# Substitutions in a nanobody against a periplasmic or secreted lipoprotein

A loop glutamine marks one edge of the site on this target, a periplasmic or secreted lipoprotein. The site continues across strands bearing leucines, an isoleucine and an arginine to an acidic stretch of helix.

Target sequence: MPKLKVLSGVDLIKLFEDFGFSVISQKGSHIKILRLHQGERQVLVFPNHKEIDKGTLKAIYRQATKYIPESELKGQFYYE

Starting nanobody: QVQLQESGGGLVQAGGSLRLSCAASGSDVDRAIMTWYRQAPGKQREWVATMARRAPNDYASSVEGRFTLSRDNAKNTVYLQMNSLKPEDTAVYYCNLIDFYGEYWGQGTQVTVSS

Backbone model:
């Protein structure tokens, strides 16, 4: 079974910036990030915690695969 | 107060070139998502091209290979170099800026391509 990495909100920001996302707002502990891809506005929201719990991290991964091919994203979230 | 000033539009023969400029104040173009849109008469505004900080420029298929984005950080200005222009490129071109605080639009500049 692939093992999920331990990631922070800051780690996710840096990770998603390499795919063209930028932080556009924060409400409480949650960060909203945005990119335009082929004219489509693509948004992700996640907590800016120092350690994101595994269930939340899996949910973020699943949402991100709507915008980023899983082959490019899996190694960022999981050890292989 | 973010303000965007487009310039460089005009009338040009098919096959010609124009360079549009979008000068920004109140926000840094190198830290924002900079986008060009266009709107032809009677049509919906359409996305043309986007420049992001840490990703390659992205272009609509109808303009890819003919239009090129560039940036001059010292002038806080983004450029759209438009080559091999076609009558179908006739539109008002709008600069759009998204930063941490909001989304902002310029007033538009008219591009007219005659056959």
């Amino acid at each position: 079974m692939p093992k999920l990495k331990v990631l922070s909100g800051v780690d996710l920001i840096k990770l998603f910036e390499d795919f063209g996302f930028s932080v556009i707002s924060q409400k409480g502990s949650h960060i909203k990030i945005l990119r335009l891809h082929q004219g489509e506005r693509q948004v992700l929201v996640f907590p800016n915690h120092k350690e994101i719990d595994k269930g939340t991290l899996k949910a973020i991964y699943r949402q991100a695969t709507k915008y980023i091919p899983e082959s490019e994203l899996k190694g960022q979230f999981y050890y292989e | 107060q973010v303000q965007l000033q487009e310039s460089g539009g005009g009338l040009v023969q098919a096959g010609g070139s124009l360079r549009l400029s979008c000068a920004a104040s109140g926000s840094d173009v190198d830290r924002a998502i900079m986008t060009w849109y266009r709107q032809a008469p009677g049509k919906q505004r359409e996305w043309v091209a986007t420049m992001a900080r840490r990703a390659p420029n992205d272009y609509a298929s109808s303009v890819e290979g003919r239009f090129t984005l560039s940036r001059d950080n010292a002038k806080n200005t983004v450029y759209l170099q438009m080559n091999s222009l076609k009558p179908e490129d006739t539109a008002v071109y709008y600069c759009n800026l998204i930063d941490f605080y909001g989304e902002y639009w310029g007033q538009g500049t008219q591009v007219t391509v005659s056959s």

All structures were computed, and every verdict on binding came from a prediction, not a measurement. Nanobody residues are numbered sequentially along the chain. Each trial altered the best design so far, called the parent, and was compared with it.

## Trial 1: F100K+E103R

In the binder's CDR3, Phe100 lay against the target's Val23, Ile24 and Ser25, while Glu103 formed a salt bridge with target Arg41. With F100K+E103R applied, predicted binding weakened greatly. The variant could not be placed reliably. Putting charge on a largely nonpolar patch and facing Arg41 with another arginine were both plausible causes.

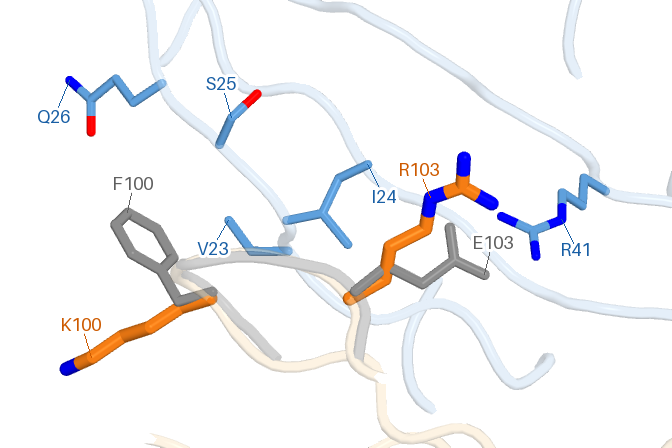
F100K+E103R laid onto the parent's pose near target Val23 to Gln26 and Arg41, with old side chains gray, new ones orange and target residues blue. In every panel, a dashed line is a polar contact in that particular model; a bond that most other predictions lack is treated as absent in the text.

## Trial 2: R54Y+D58N

In CDR2, Arg54 touched target Glu17 and paired with Asp18, and Asp58 hydrogen-bonded to the side chain and backbone of target Gln38. R54Y+D58N was unfavorable for predicted binding. Tyr54 still touched Glu17 but could form no salt bridge. Asn58 bonded only to the target backbone, at Leu36 and Gln38, and binder Tyr59 lost its backbone bond to Gln38. Either site could have been responsible.

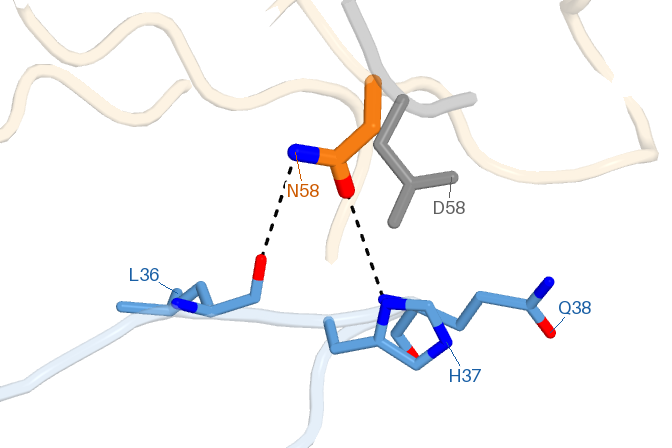
D58N beside target Leu36, His37 and Gln38.

## Trial 3: T50V+F100L

Thr50 in CDR2 rested on target Leu36, and Phe100 on the Val23 strand. Given T50V+F100L, the model expected essentially unaltered binding. Val50 kept Leu36 and Leu100 kept Val23 and Ile24, although binder Ile98 left target Leu34. Neither the hydroxyl nor the aromatic ring seemed essential.

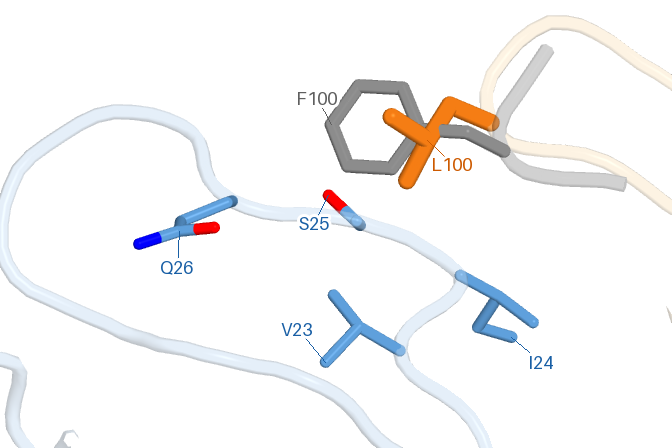
F100L beside target Val23 to Gln26.

## Trial 4: D58N+Y59H

Binder Asp58 and the backbone of Tyr59 both held target Gln38. As I read the prediction, D58N+Y59H was a loss for binding. Asn58 again bonded only to backbone, and His59 merely grazed Gln38. A new salt bridge from binder Arg54 to target Glu17 did not compensate. Recurring from trial 2, D58N became the main suspect.

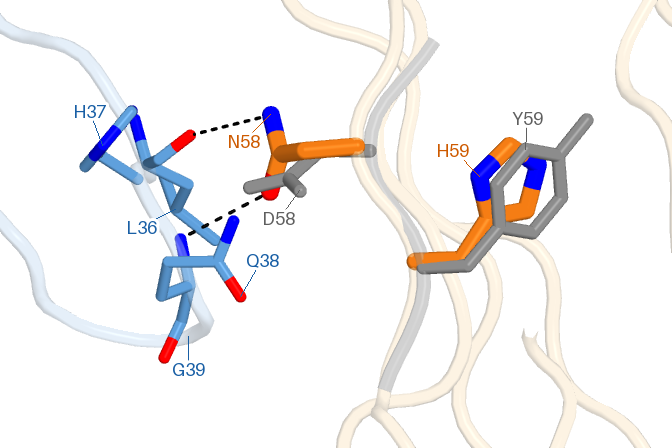
D58N+Y59H beside target Leu36 to Gly39.

## Trial 5: I33M+E103Y

Ile33 in CDR1 sat against target Ser22 and Leu34, and Glu103 paired with target Arg41. When I33M+E103Y was applied, modelled binding fell sharply. No dependable binding geometry emerged. Tyrosine removed the charge complementing Arg41, though the longer methionine may also have fitted poorly.

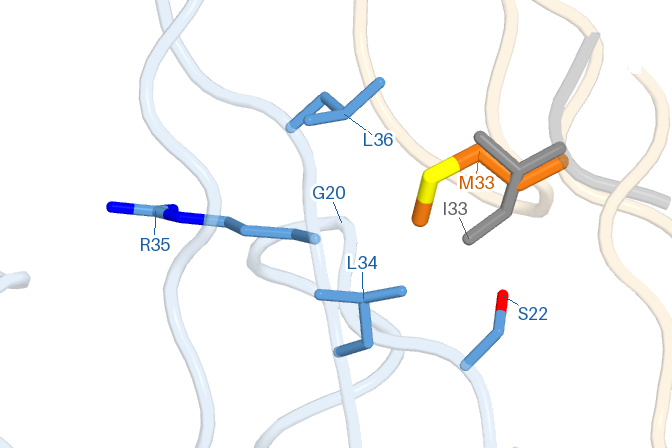
I33M near target Gly20, Ser22 and Leu34 to Leu36.

## Trial 6: I33V+T35R

Ile33 and Thr35 of CDR1 covered target Leu34 and Leu36, respectively. I33V+T35R was predicted to be highly unfavorable for binding. The variant's position on the target was uncertain. Valine is a modest trim, so I suspected the long, charged Arg35, placed against a leucine and near target Arg41.

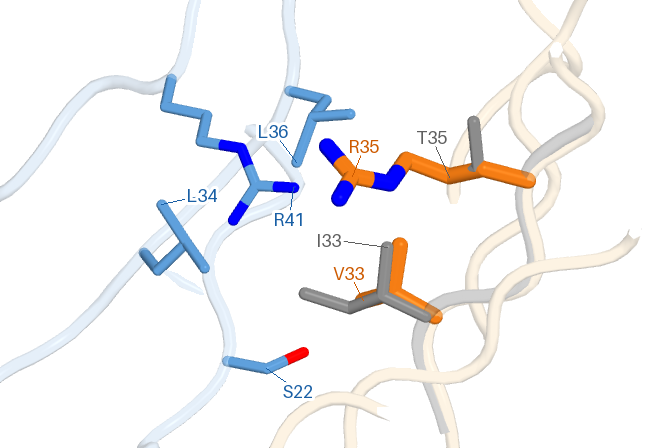
I33V+T35R laid onto the parent's pose near target Ser22, Leu34, Leu36 and Arg41.

## Trial 7: D30S+D99S

Asp30 in CDR1 had no lasting target contact, and Asp99 in CDR3 only brushed target Ile24. Given D30S+D99S, the model expected improved binding, and the variant became the parent. The serines added no contacts themselves, but binder Arg54 gained a salt bridge to target Glu17, and Phe100 reached target Gln26. Shedding negative charge may have helped indirectly.

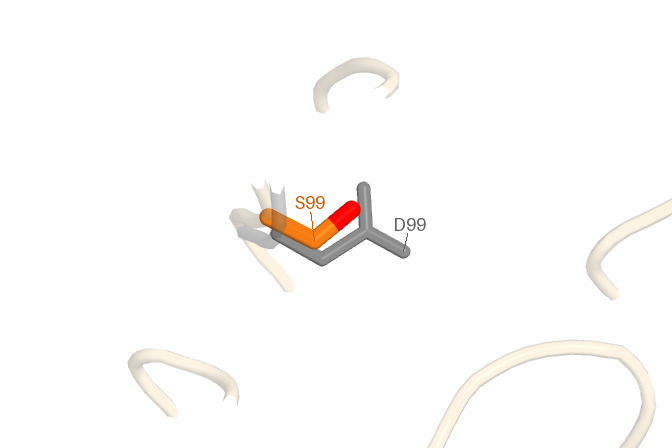
D99S, with no target residue close enough to draw.

## Trial 8: A55E+N96G

Ala55 in CDR2 skimmed target Phe19 and Gly20, and Asn96 in CDR3 lightly touched target Arg41. I read A55E+N96G as a large predicted loss for binding. Glu55 settled against Phe19, Gly96 made no stable contact, and binder Ile33 gained target Leu36. These contacts did not explain the drop. Repulsion from target Asp18 or a loosened CDR3 base might have.

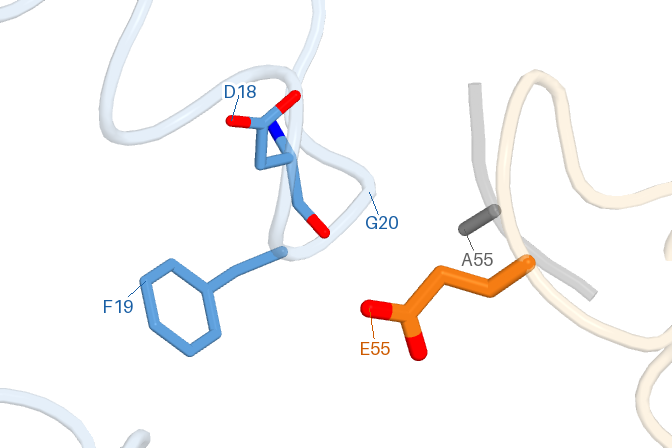
A55E beside target Asp18, Phe19 and Gly20.

## Trial 9: I33T+F100V

Ile33 contacted target Ser22 and Leu34, while Phe100 now lay on target Val23, Ser25 and Gln26. With I33T+F100V applied, predicted binding persisted roughly unchanged. Thr33 made only glancing contacts, and Val100 covered Val23 and Ile24. The Arg54 bridge to target Glu17 and the Ile98 contact with target Leu34 disappeared. Smaller branched side chains were apparently tolerated.

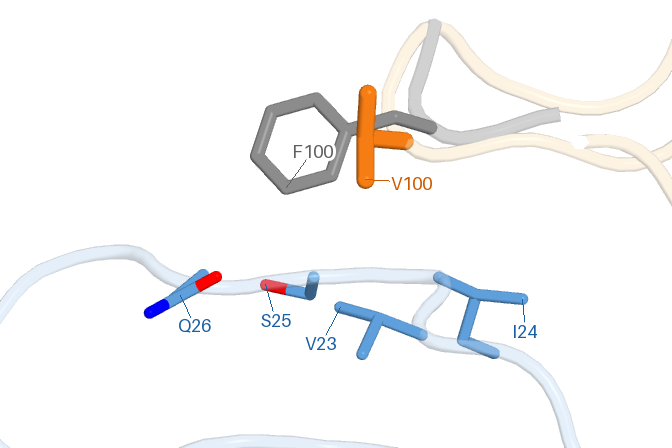
F100V beside target Val23 to Gln26.

## Trial 10: T50V+F100I

Thr50 still touched target Leu36, and Phe100 the Val23 strand. T50V+F100I was about neutral for predicted binding. Val50 retained Leu36, and Ile100 covered Val23 and Ile24. Binder Thr35 lost Leu36, while Arg54 moved against target Asp18. As in trial 3, one nonpolar contact seemed to replace another adequately.

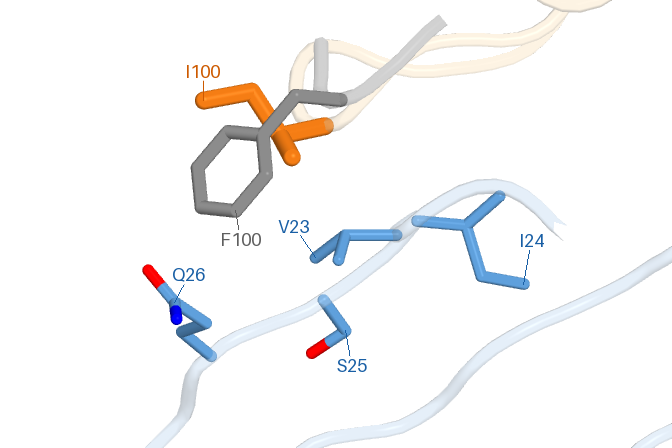
F100I beside target Val23 to Gln26.

## Trial 11: R53K+F100I

Arg53 in CDR2 only grazed target Glu17 and Ser22, and Phe100 remained on the strand. Given R53K+F100I, the model expected stronger binding, so both substitutions were carried forward. Lys53 lay against Glu17 and formed a salt bridge, Arg54 gained a hydrogen bond to the backbone of target Lys14, and Ile100 again covered Val23 and Ile24. Since F100I had appeared in a neutral pair, better charge pairing by lysine was the likelier cause, though it was not isolated.

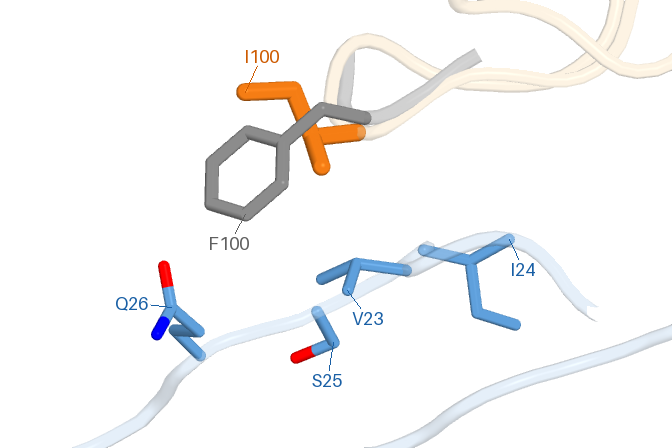
F100I near target Val23, Ile24, Ser25 and Gln26.

## Trial 12: A55G+N57L

In CDR2, Ala55 skirted target Glu17 to Gly20, and Asn57 had no consistent partner. To my eye, A55G+N57L was a predicted gain for binding, and it became the parent. Gly55 stayed marginal and Leu57 made no lasting contact, leaving the gain unexplained. Glycine may have eased the loop's turn beside the helix.

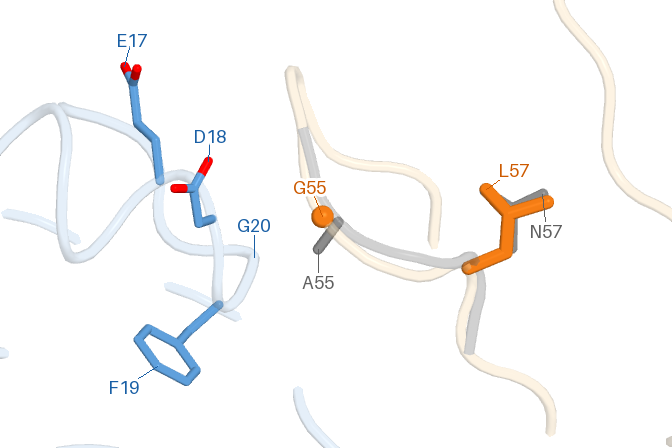
A55G+N57L near target Glu17 to Gly20.

## Trial 13: G55H+E103Y

Binder Gly55 lay lightly against target Glu17, Asp18 and Gly20, and Glu103 bridged to target Arg41. When G55H+E103Y was applied, computed binding weakened severely. His55 remained peripheral, Tyr103 only brushed target Ile24, Leu34 and Arg41, and Arg54 lost its bond to target Lys14. Every pair replacing Glu103 had fared very poorly, implicating its salt bridge, although histidine's bulk may have contributed.

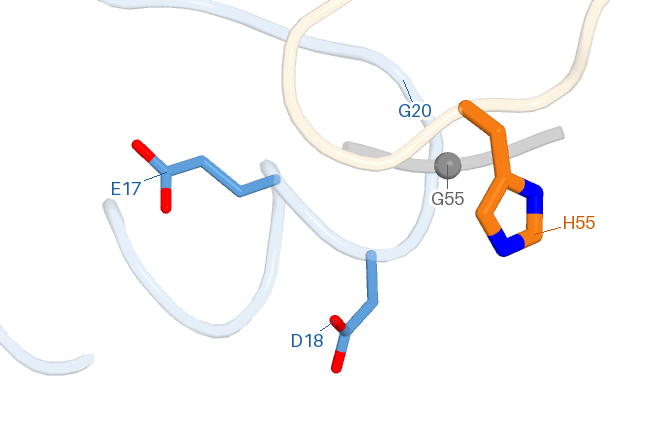
G55H beside target Glu17, Asp18 and Gly20.

## Trial 14: G55P+S99G

Gly55 bordered the target helix, and Ser99 just reached target Ile24. G55P+S99G was unfavorable for modelled binding. Both new residues kept the same faint contacts. The cost may have lain in the backbone, with proline constraining CDR2 or glycine loosening CDR3.

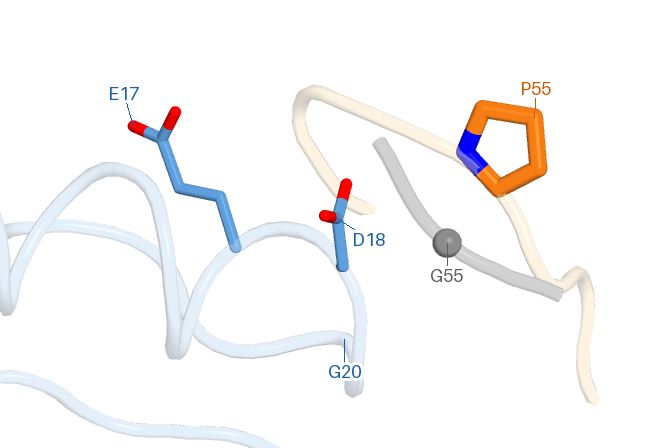
G55P beside target Glu17, Asp18 and Gly20.

## Trial 15: K53G+I100V

Lys53 paired with target Glu17, and Ile100 rested on target Ile24. Given K53G+I100V, the model expected diminished binding. Gly53 only skimmed target Ser22, and binder Ala52 left target Gly20. Val100 covered Val23 and Ile24 and had been tolerated in trial 9, so the missing lysine probably mattered more.

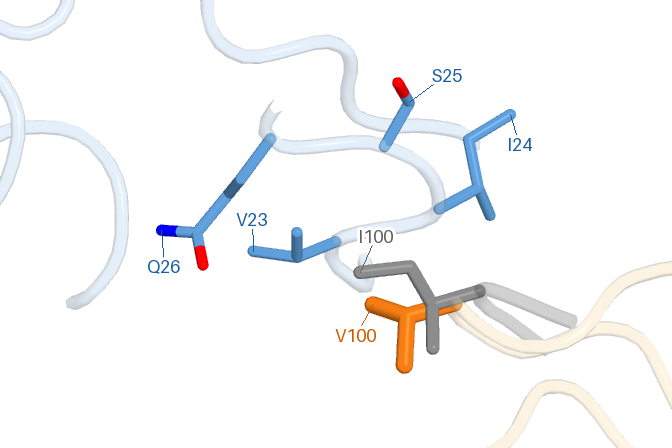
I100V beside target Val23 to Gln26.

## Trial 16: I33F+R54N

Ile33 touched target Ser22 and Leu34, while Arg54 bridged to target Glu17 and Asp18 and bonded to the Lys14 backbone. I judged I33F+R54N a large predicted loss for binding. Phe33 spread onto target Arg35 and Leu36, but Asn54 barely reached Glu17, and binder Lys53 and Ala52 lost their contacts too. The shorter, neutral asparagine, the bulky ring, or both may have released CDR2 from the helix.

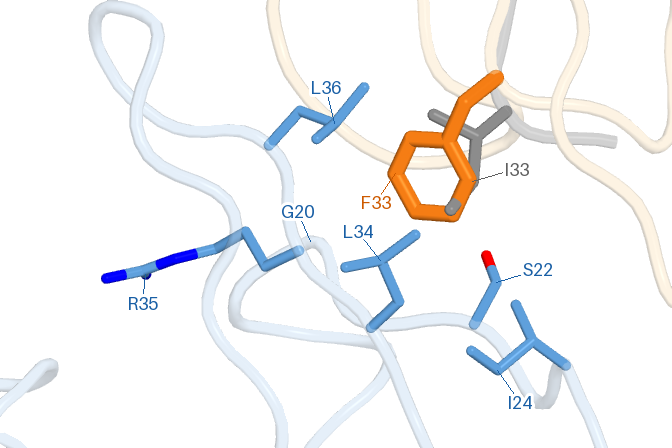
I33F near target Gly20, Ser22, Ile24 and Leu34 to Leu36.

## The final design

The best design came from trial 12 and carried D30S+R53K+A55G+N57L+D99S+F100I. Its interface was modelled with confidence, and its predicted binding far exceeded that of the start.

Final nanobody: QVQLQESGGGLVQAGGSLRLSCAASGSDVSRAIMTWYRQAPGKQREWVATMAKRGPLDYASSVEGRFTLSRDNAKNTVYLQMNSLKPEDTAVYYCNLISIYGEYWGQGTQVTVSS

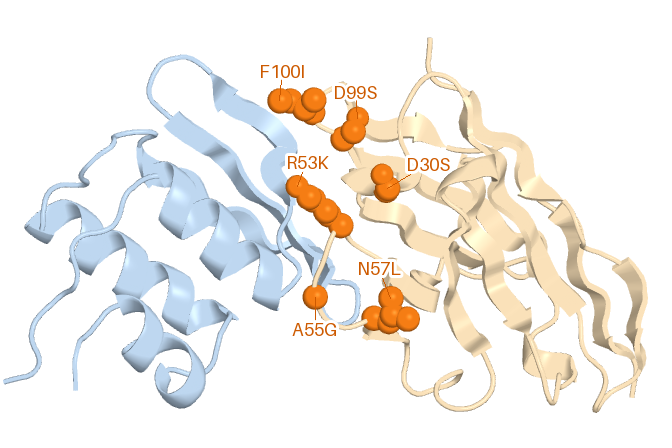
The final complex, with the target pale blue, the binder pale orange and side chains differing from the start as orange spheres.

## What the target wants from a binder

The predictions favored polar anchors around a nonpolar center, with the caveat that substitutions always came in pairs. Binder Lys53 and Arg54 supplied long, positive side chains for target Glu17 and Asp18, Glu103 an acid for target Arg41, and Asp58 and the Tyr59 backbone hydrogen bonds for target Gln38, which binder Trp47 also touched.

In the center, uncharged side chains of modest size at binder positions 33, 35, 50 and 98 suited target Leu34 and Leu36. Position 100 accepted phenylalanine, leucine, isoleucine or valine on the Ile24 strand. At the margins, the favored design had serines at 30 and 99, glycine at 55 and leucine at 57.

The predictions argued against removing the anchoring charges, even by D58N, and against positive charge at 35 or 100. More tentatively, they disfavored larger residues at 33, glycine at 96, and glutamate, histidine or proline at 55.